Designing a minibinder for a ferric uptake regulation protein

The target is a ferric uptake regulation protein from Bacteroidales, or possibly one domain of it. Its sequence is: MNDEKRKSDAEERLRQYLSQHRLRCTPERLMILGKVVALKGSFSPAQLLDALVGDGFRLSHGTVYNNLKLFDAAGVVRRRRSEDGVEIYECASREDEHLTLVCSRCGRSREIRDAELFRLLKLRRYPSFVMAGFDLYIHGLCSRCRGGGRIRK

The starting design is a 68-residue minibinder: SSRFVSVTRGEYDRLLADSEVLSVERDGNFAEIILRHDGRVLEVLVNFNPDDPNKVTLLISDYRPESQ

The predicted pose of the binder on its target:
Amino acid sequence: MNDEKRKSDAEERLRQYLSQHRLRCTPERLMILGKVVALKGSFSPAQLLDALVGDGFRLSHGTVYNNLKLFDAAGVVRRRRSEDGVEIYECASREDEHLTLVCSRCGRSREIRDAELFRLLKLRRYPSFVMAGFDLYIHGLCSRCRGGGRIRK
Amino acid sequence: SSRFVSVTRGEYDRLLADSEVLSVERDGNFAEIILRHDGRVLEVLVNFNPDDPNKVTLLISDYRPESQ
């Protein structure tokens, strides 16, 4: 999915949330969202602030944190915790289909494509429910962590 | 395609002068401008730099009005 489509989808979701809660969709908020989409992958609040300052923005830490909380509530980003306990964020898309492999020992993760599995999931029908998308997580051991355990068979 | 672009204040003023401005929403040092330029309708997000009035940062993308 290209950056224009991803930005448009995220902006639509944010505007819907703000409208439902009678909040304004300010230009500042939209520019911060634009940077979130442009970063791709996972980022911390500090990384987002650094990127915004690097583009010449004059924003406080508080502004960045407040907007990330709002984006999380609106379903525009997803929040998770890294191995080191640091909160990290990534842009969410309601049309995206993701499969992430997660090491249960070290917490490292990797996205992969499994087009056949995704197609099968999209064919499922659930009563009184319209599927908009899904995020899958497969837990296991990465090659680094697998070698450290000395498995007997 | 969306991208951040740094321009001078004069370049920003010229963009507006050469365009049909459809709407403007300004909030402090930020603005959202919907304009028509060379037959395309664009969303232009703007950040004005309070420490350097000649620096303006833009995020330009195609406008999608269907999302209401």

The site spans helices and loops of the target. It includes charged residues such as K7, E11, R15, R24 and R58, and nonpolar ones such as P27, L30, M31 and F57. All structures here are computer models, and all effects on binding are predicted from them, not measured. Each design makes replacements in the best design so far, and a "position" always belongs to the binder.

The first design has R to E at position 3, N to D at 29, T to N at 57 and S to A at 67. Of these binder residues, only T57 has a steady contact, a hydrogen bond to the backbone of target D55. How does predicted binding shift, if at all?

Result: It shifts downward, and the starting design stays. The binder cannot be placed reliably. Asparagine may fit the backbone bond less well than threonine, though any of the replacements could be responsible.

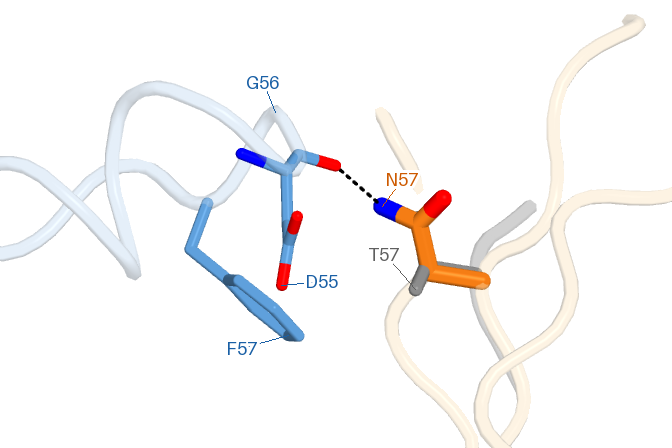
T to N at position 57 is shown near target D55, G56 and F57, with the old side chain gray, the new one orange and target residues blue. Each close-up shows one of several predicted models, with close polar atoms joined by dashes; the description keeps to bonds found in a majority of the models.

Suppose E to R at position 43 and D to P at 62 are present. Binder E43 forms salt bridges with target K7 and R15 but lies near the like-charged E11. Binder D62 hydrogen-bonds through its backbone to target E4, again putting two acids close together. Is this a poorer binder?

Result: No, it is predicted to be a far better one, and both replacements are carried forward. Binder R43 forms a salt bridge with target E11, despite the nearby R15, while P62 has no steady contact. Binder L59 gains packing against target M31, and binder S2 loses its bonds to target E4. Relief of repulsion between acids at either position may explain the gain.

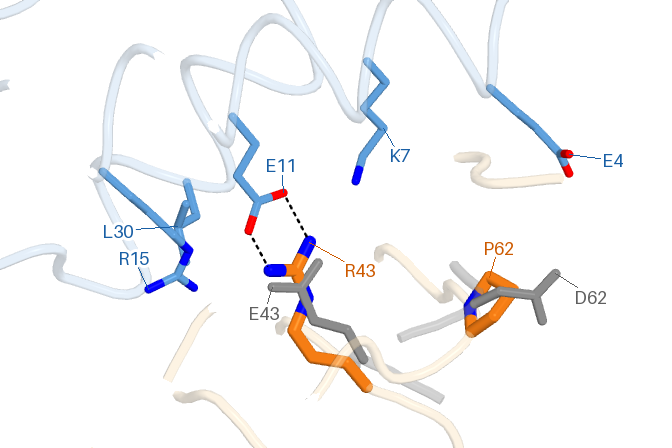
E to R at position 43 and D to P at 62 are shown with target E4, K7, E11 and R15.

The next design has R to A at position 14, in the helix, and N to D at 54, in a loop. Neither original residue holds a contact with the target. What is the effect on affinity?

Result: No discernible effect is predicted, and neither replacement is kept. The new residues also stay clear of the target, and the loss of a salt bridge between binder D27 and target R24 appears tolerable.

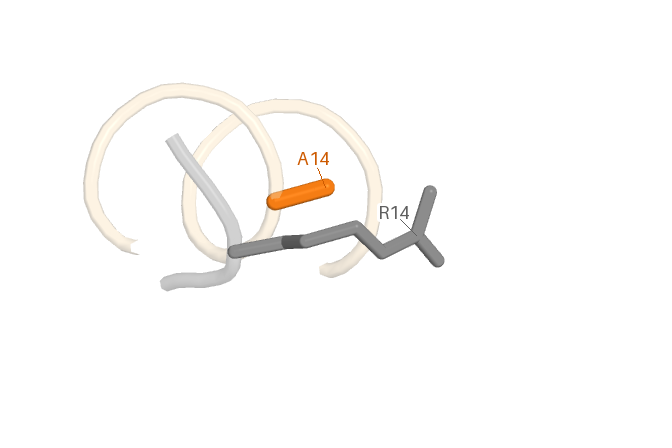
R to A at position 14 is shown, with no target residue near enough to draw.

Consider D to E at position 18, E to R at 25, S to E at 61 and S to G at 67. Binder E25 pairs with target R24, binder S67 grazes target R15, and the others lack steady contacts. Is the change favourable for binding?

Result: It is predicted to be neutral and is set aside. Binder R25 hydrogen-bonds to the backbone of target C25 and rests against P27. Binder E61 pairs with target K7 but approaches the acidic E11. Gains and costs may cancel.

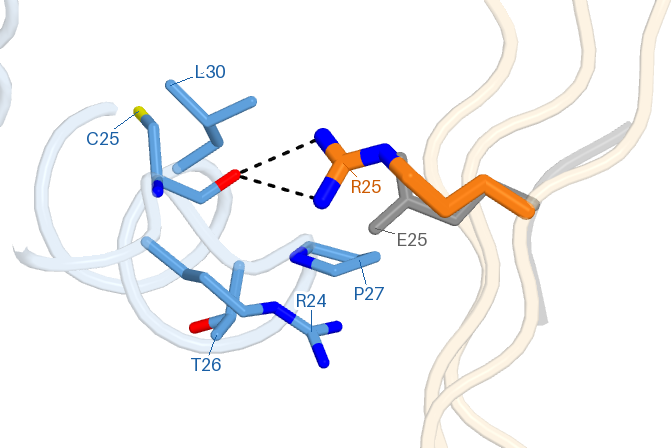
E to R at position 25 is shown with target R24, C25 and P27.

Binder N49 lightly touches target G56, and binder L59 lies against target M31. How does binding shift with N to Y at position 49 and L to H at 59?

Result: Predicted binding shifts sharply downward, with no dependable bound arrangement, and the design is dropped. Polar histidine may suit the methionine poorly, or tyrosine may crowd the loop.

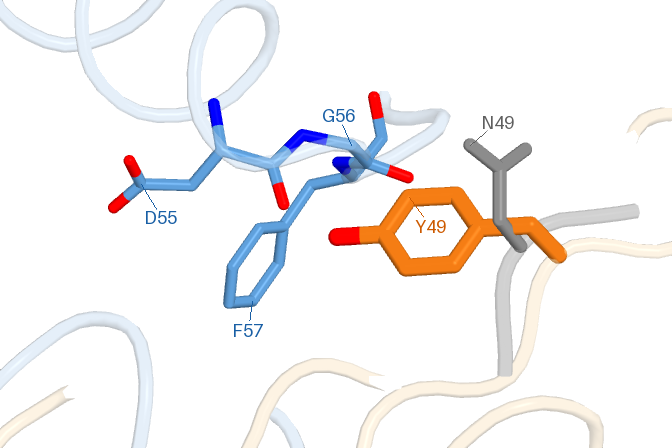
N to Y at position 49, laid onto the earlier design's pose, is shown with target D55, G56 and F57.

Suppose the design has F to S at position 4, K to R at 55, T to I at 57 and R to D at 64. Binder F4 covers target G34, K35 and F57, while binder T57 bonds to the backbone of target D55 and touches F57. Binder K55 and R64 make only glancing contacts. Does binding become poorer?

Result: Yes, far poorer in the prediction, and nothing is kept. The modelled complex is uncertain. Removing an aromatic ring and a hydrogen-bonding hydroxyl beside target F57 is a plausible cause.

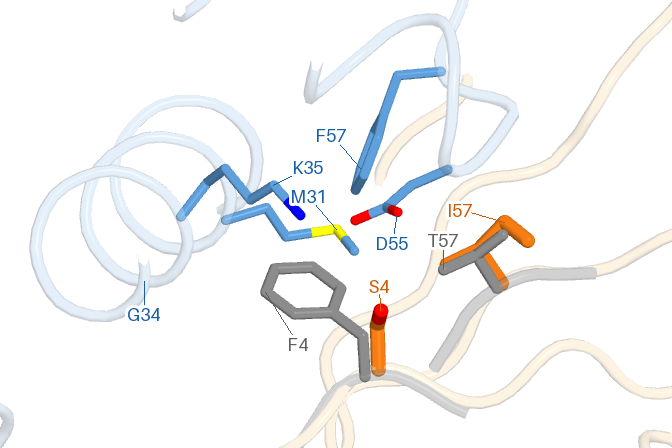
T to I at position 57 and F to S at 4 are shown with target G34, K35, D55 and F57.

Take R to P at position 43, V to I at 46, P to A at 50 and D to L at 51. Binder R43 pairs with target E11, and binder V46 brushes target M31. Target R58 packs against binder P50 and forms a salt bridge with binder D51. What happens to affinity?

Result: Predicted affinity decreases greatly, no convincing complex emerges, and the design is discarded. The replacements remove the charges needed for those salt bridges, and proline, lacking a backbone NH, may also disrupt its strand.

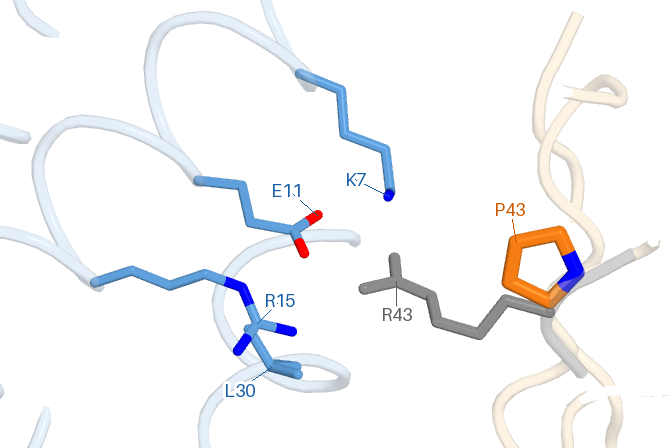
R to P at position 43 is shown with target K7, E11 and R15.

Another design has F to Y at position 30, R to N at 43, N to V at 47 and R to S at 64. Binder F30 nestles among target P27, E28, M31, F57 and L59, and binder N47 meets target M31 and F57. Binder R43 pairs with target E11, and binder R64 grazes target S8. Is this combination favourable?

Result: No, it is computed to be very unfavourable and is not kept. The binder's placement is too uncertain to read contacts from. Burying a hydroxyl among mostly nonpolar residues could be costly, as could removing the charge at position 43.

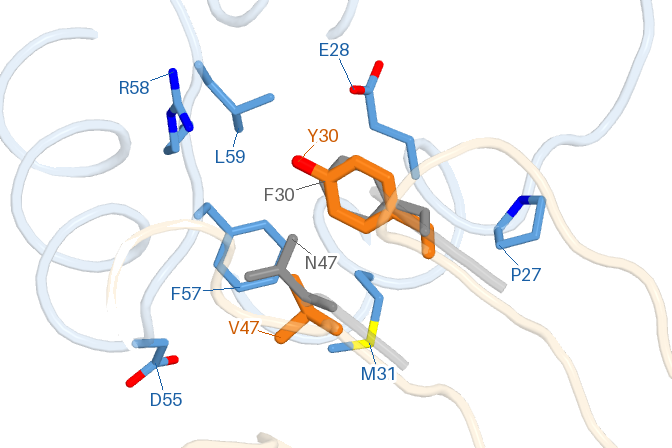
F to Y at position 30 and N to V at 47 are shown with target P27, M31, F57 and L59.

Binder D51 forms a salt bridge with target R58, while binder S61 has no steady partner. How does binding shift with D to Q at position 51 and S to A at 61?

Result: Predicted binding shifts far downward, so the best design so far stands. Binder Q51 still touches target R58 but cannot balance its charge, which is a likely cost. Binder L59 also loses its packing against target M31.

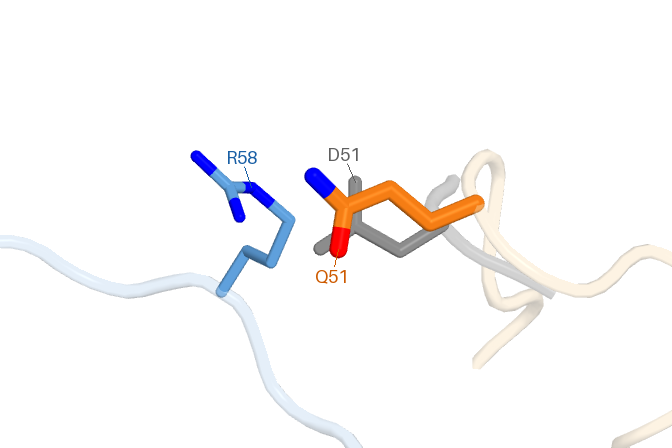
D to Q at position 51 is shown with target R58.

Suppose F to M at position 4 and E to H at 25 are present. Binder F4 rests on target G34, K35 and F57, and binder E25 pairs with target R24. Is the binder poorer?

Result: Yes, it is expected to be much poorer and is dropped. No reliable complex is modelled. Flexible methionine may be a weak substitute for a flat ring, although histidine may share the blame.

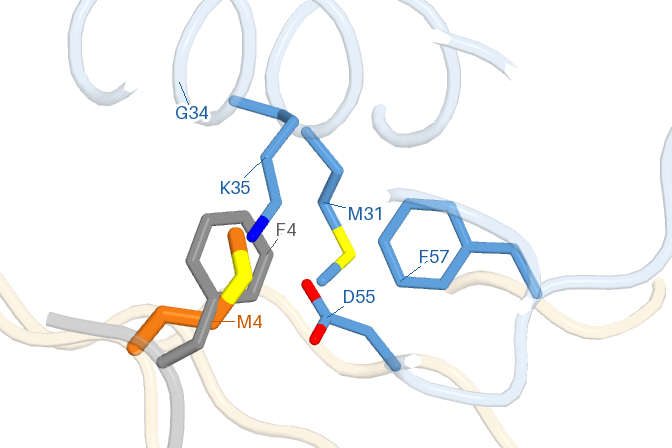
F to M at position 4 is shown with target G34, K35 and F57.

Binder E32 lies against target P27, and binder R64 just reaches target S8. What do E to I at position 32 and R to I at 64 do to affinity?

Result: Computed affinity decreases greatly, and neither is kept. Binder I32 still meets target P27, binder I64 has no steady contact, and binder D27 loses its salt bridge to target R24. That bridge disappears harmlessly in an earlier design, so the contacts do not explain so large a fall.

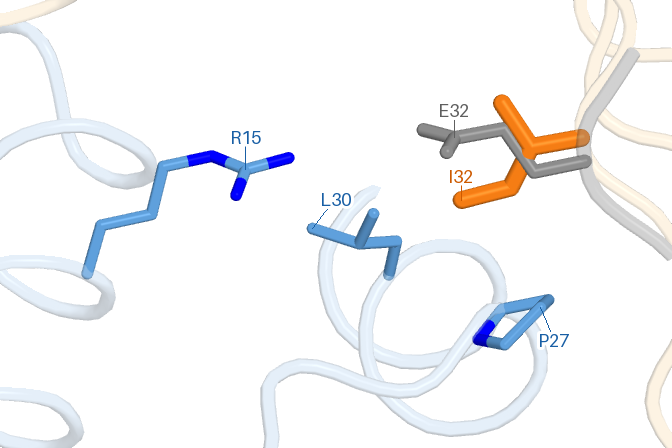
E to I at position 32 is shown with target R15, P27 and L30.

Consider D to E at position 18, E to R at 25, N to D at 54 and E to P at 66. Only binder E25 has a steady contact, its salt bridge with target R24. Is this set favourable?

Result: Yes, it is predicted to be favourable and becomes the best design so far. Binder R25 bonds to the backbone of target C25 and packs against P27, despite the like-charged R24 nearby. The other new residues have no steady contacts. Only the proline is absent from the earlier neutral designs, so it may help by stiffening its loop, but it is not tested alone.

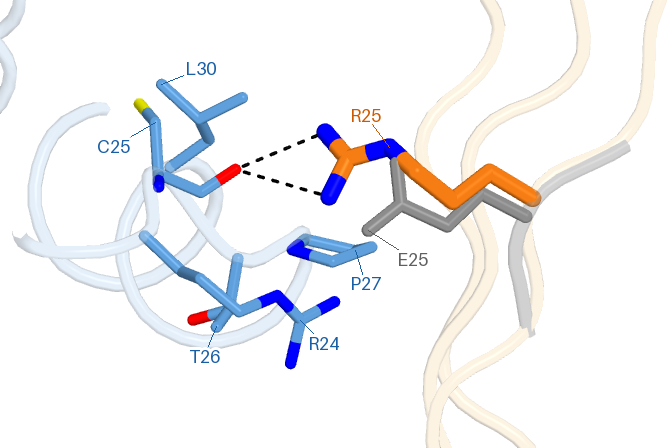
E to R at position 25 is shown beside target R24, C25, T26 and P27.

Binder S2 now touches target K7, and binder T57 bonds to the backbone of target D55. How does binding shift with S to H at position 2 and T to L at 57?

Result: It shifts downward in the prediction, and the design is set aside. Binder H2 keeps its contact, while binder L57 trades the hydrogen bond for packing against target M31, D55 and F57. Binder N47 and P50 lose contact with target F57 and R58, respectively. Added nonpolar bulk seems not to repay these losses.

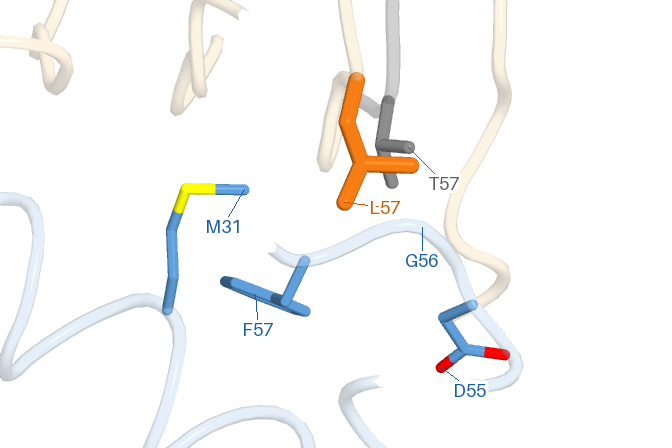
T to L at position 57 is shown with target M31, D55 and F57.

Suppose L to F at position 45 and R to K at 64 are present. Binder L45 sits against target P27, L30 and M31, and binder R64 now hydrogen-bonds to target S8. Does this make a poorer binder?

Result: Yes, a far poorer one is predicted, and neither replacement stays. Binder F45 meets the same residues, but K64 loses the hydrogen bond. Among other shifts, binder F4 leaves target G34 and binder F30 leaves target P27, suggesting that the larger ring displaces neighbouring packing.

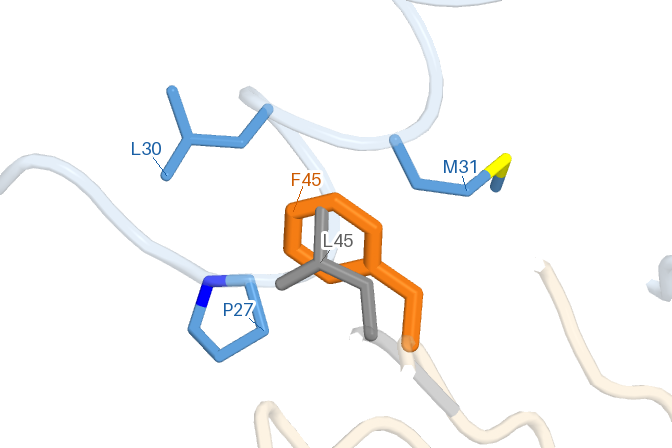
L to F at position 45 is shown with target P27, L30 and M31.

Binder V24, on a strand, and D52, in a loop, have no steady target contacts. How do V to E at position 24 and D to M at 52 affect affinity?

Result: Predicted affinity increases, and both are carried forward. Neither new residue engages the target, but binder N49 gains a hydrogen bond to the backbone of target G56, and binder K55 packs against that glycine. The loop may settle more favourably, outweighing the new closeness of binder R25 to target R15.

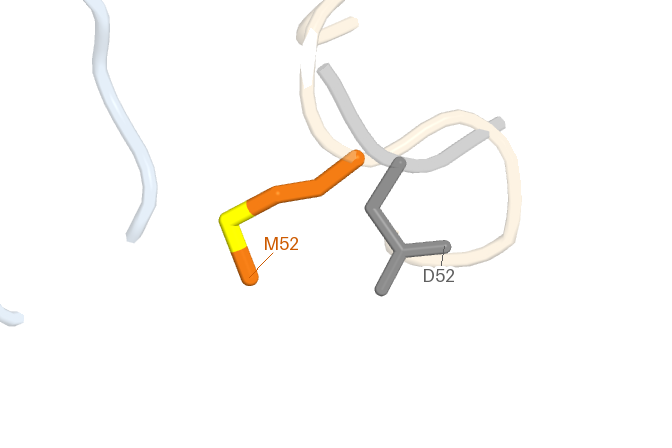
D to M at position 52 is shown, with no target residue close enough to draw.

Binder A31 skims target P27, and binder N49 bonds to the backbone of target G56. Are A to L at position 31 and N to S at 49 favourable?

Result: No, the pair is predicted to be unfavourable and is dropped. Binder S49 preserves the bond, and L31 has no steady contact. Although binder K55 gains contacts, binder R25 loses its bond to target C25 and binder F30 loses target L59. Leucine may disturb that part of the sheet.

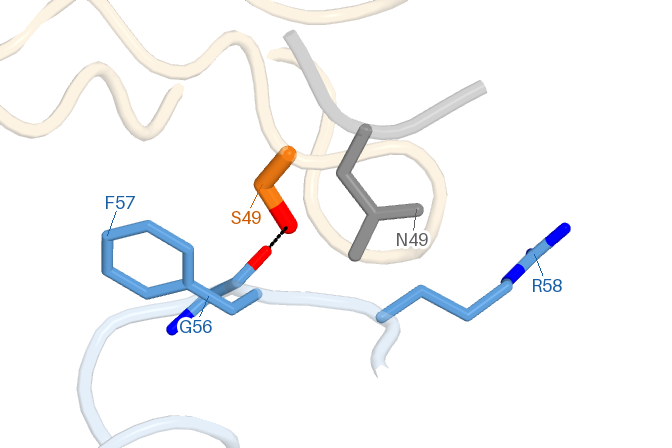
N to S at position 49 is shown with target G56, F57 and R58.

Neither binder R3 nor E24 steadily contacts the target. How does binding shift, if at all, with R to Y at position 3 and E to V at 24?

Result: Predicted binding stays about the same, and the best design so far stands. Neither new residue engages the target. Restoring valine at no evident cost hints that binder M52 matters more to the earlier gain.

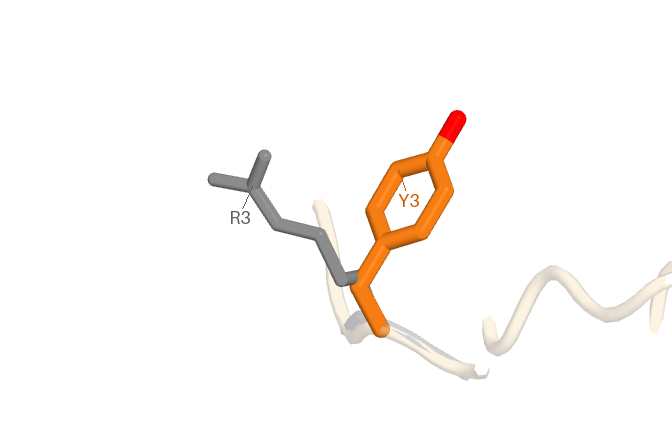
R to Y at position 3 is shown, with no target residue within drawing range.

Suppose L to V at position 59 and R to S at 64 are present. Binder L59 packs against target M31, and binder R64 lightly touches target S8. Is the binder poorer?

Result: Yes, it is modelled as poorer and is not kept. Binder V59 scarcely reaches target M31, and binder S64 has no steady contact. Valine is probably too short, though losing the arginine may contribute.

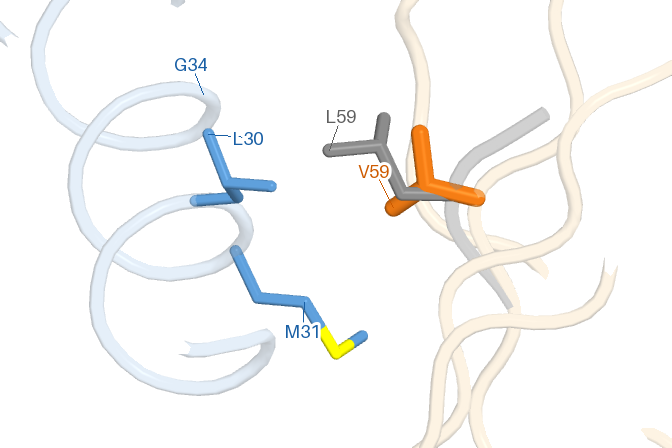
L to V at position 59 is shown with target L30, M31 and G34.

Take R to H at position 43, N to Q at 47, N to Y at 49 and D to Q at 51. Binder R43 and D51 pair with target E11 and R58, respectively. Binder N47 meets target M31 and F57, and binder N49 bonds to target G56. What is the effect on affinity?

Result: Predicted affinity decreases greatly, and the design is discarded. Binder H43 hydrogen-bonds to target K7. Binder Q47 and Y49 bond to the target backbone and pack against its R58, while binder Q51 has no steady contact. These contacts apparently cannot replace the salt bridges and the lost packing around target F57.

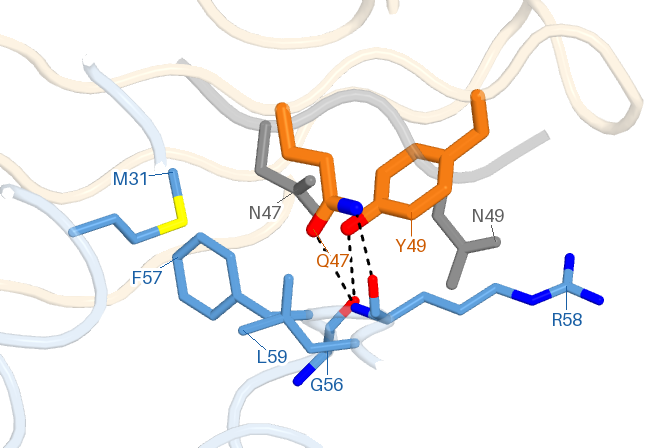
N to Q at position 47 and N to Y at 49 are shown with target M31, G56, F57 and R58.

The best design overall carries D to E at position 18, V to E at 24, E to R at 25, E to R at 43, D to M at 52, N to D at 54, D to P at 62 and E to P at 66. It is predicted to bind far better than the start, with a confidently modelled interface. Its sequence is: SSRFVSVTRGEYDRLLAESEVLSERRDGNFAEIILRHDGRVLRVLVNFNPDMPDKVTLLISPYRPPSQ

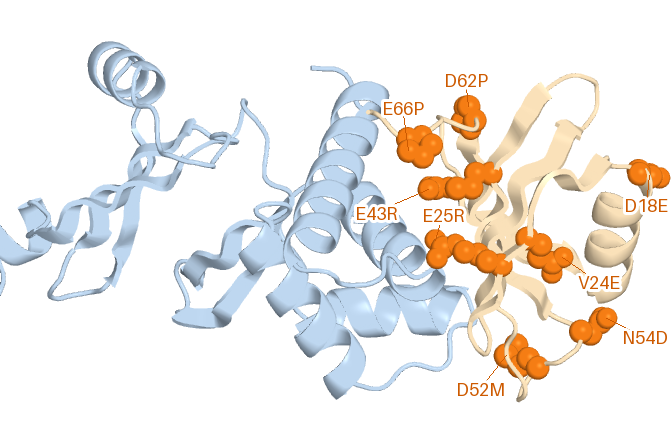
The whole final complex is shown with the target pale blue, the binder pale orange and side chains that differ from the start as orange spheres.

The predictions favour a binder whose sheet fits closely over target P27, L30, M31 and F57, using phenylalanines at positions 4 and 30, leucines at 45 and 59, and asparagine at 47. Around this patch, they favour a positive side chain at position 43 for target E11, acids at 27 and 51 for target R24 and R58, and no acid at 62 beside target E4. Binder R25, N49 and T57 supply hydrogen bonds to the target backbone, while binder M52, P62 and P66 may help indirectly.

The predictions discourage replacing either phenylalanine, enlarging position 45, shortening position 59 or making it polar, and giving up the threonine at 57 or the charges at 43 and 51. Every design that replaces binder R64 also fares worse, despite its light contact. Because replacements always come in groups, these preferences for individual positions remain inferences.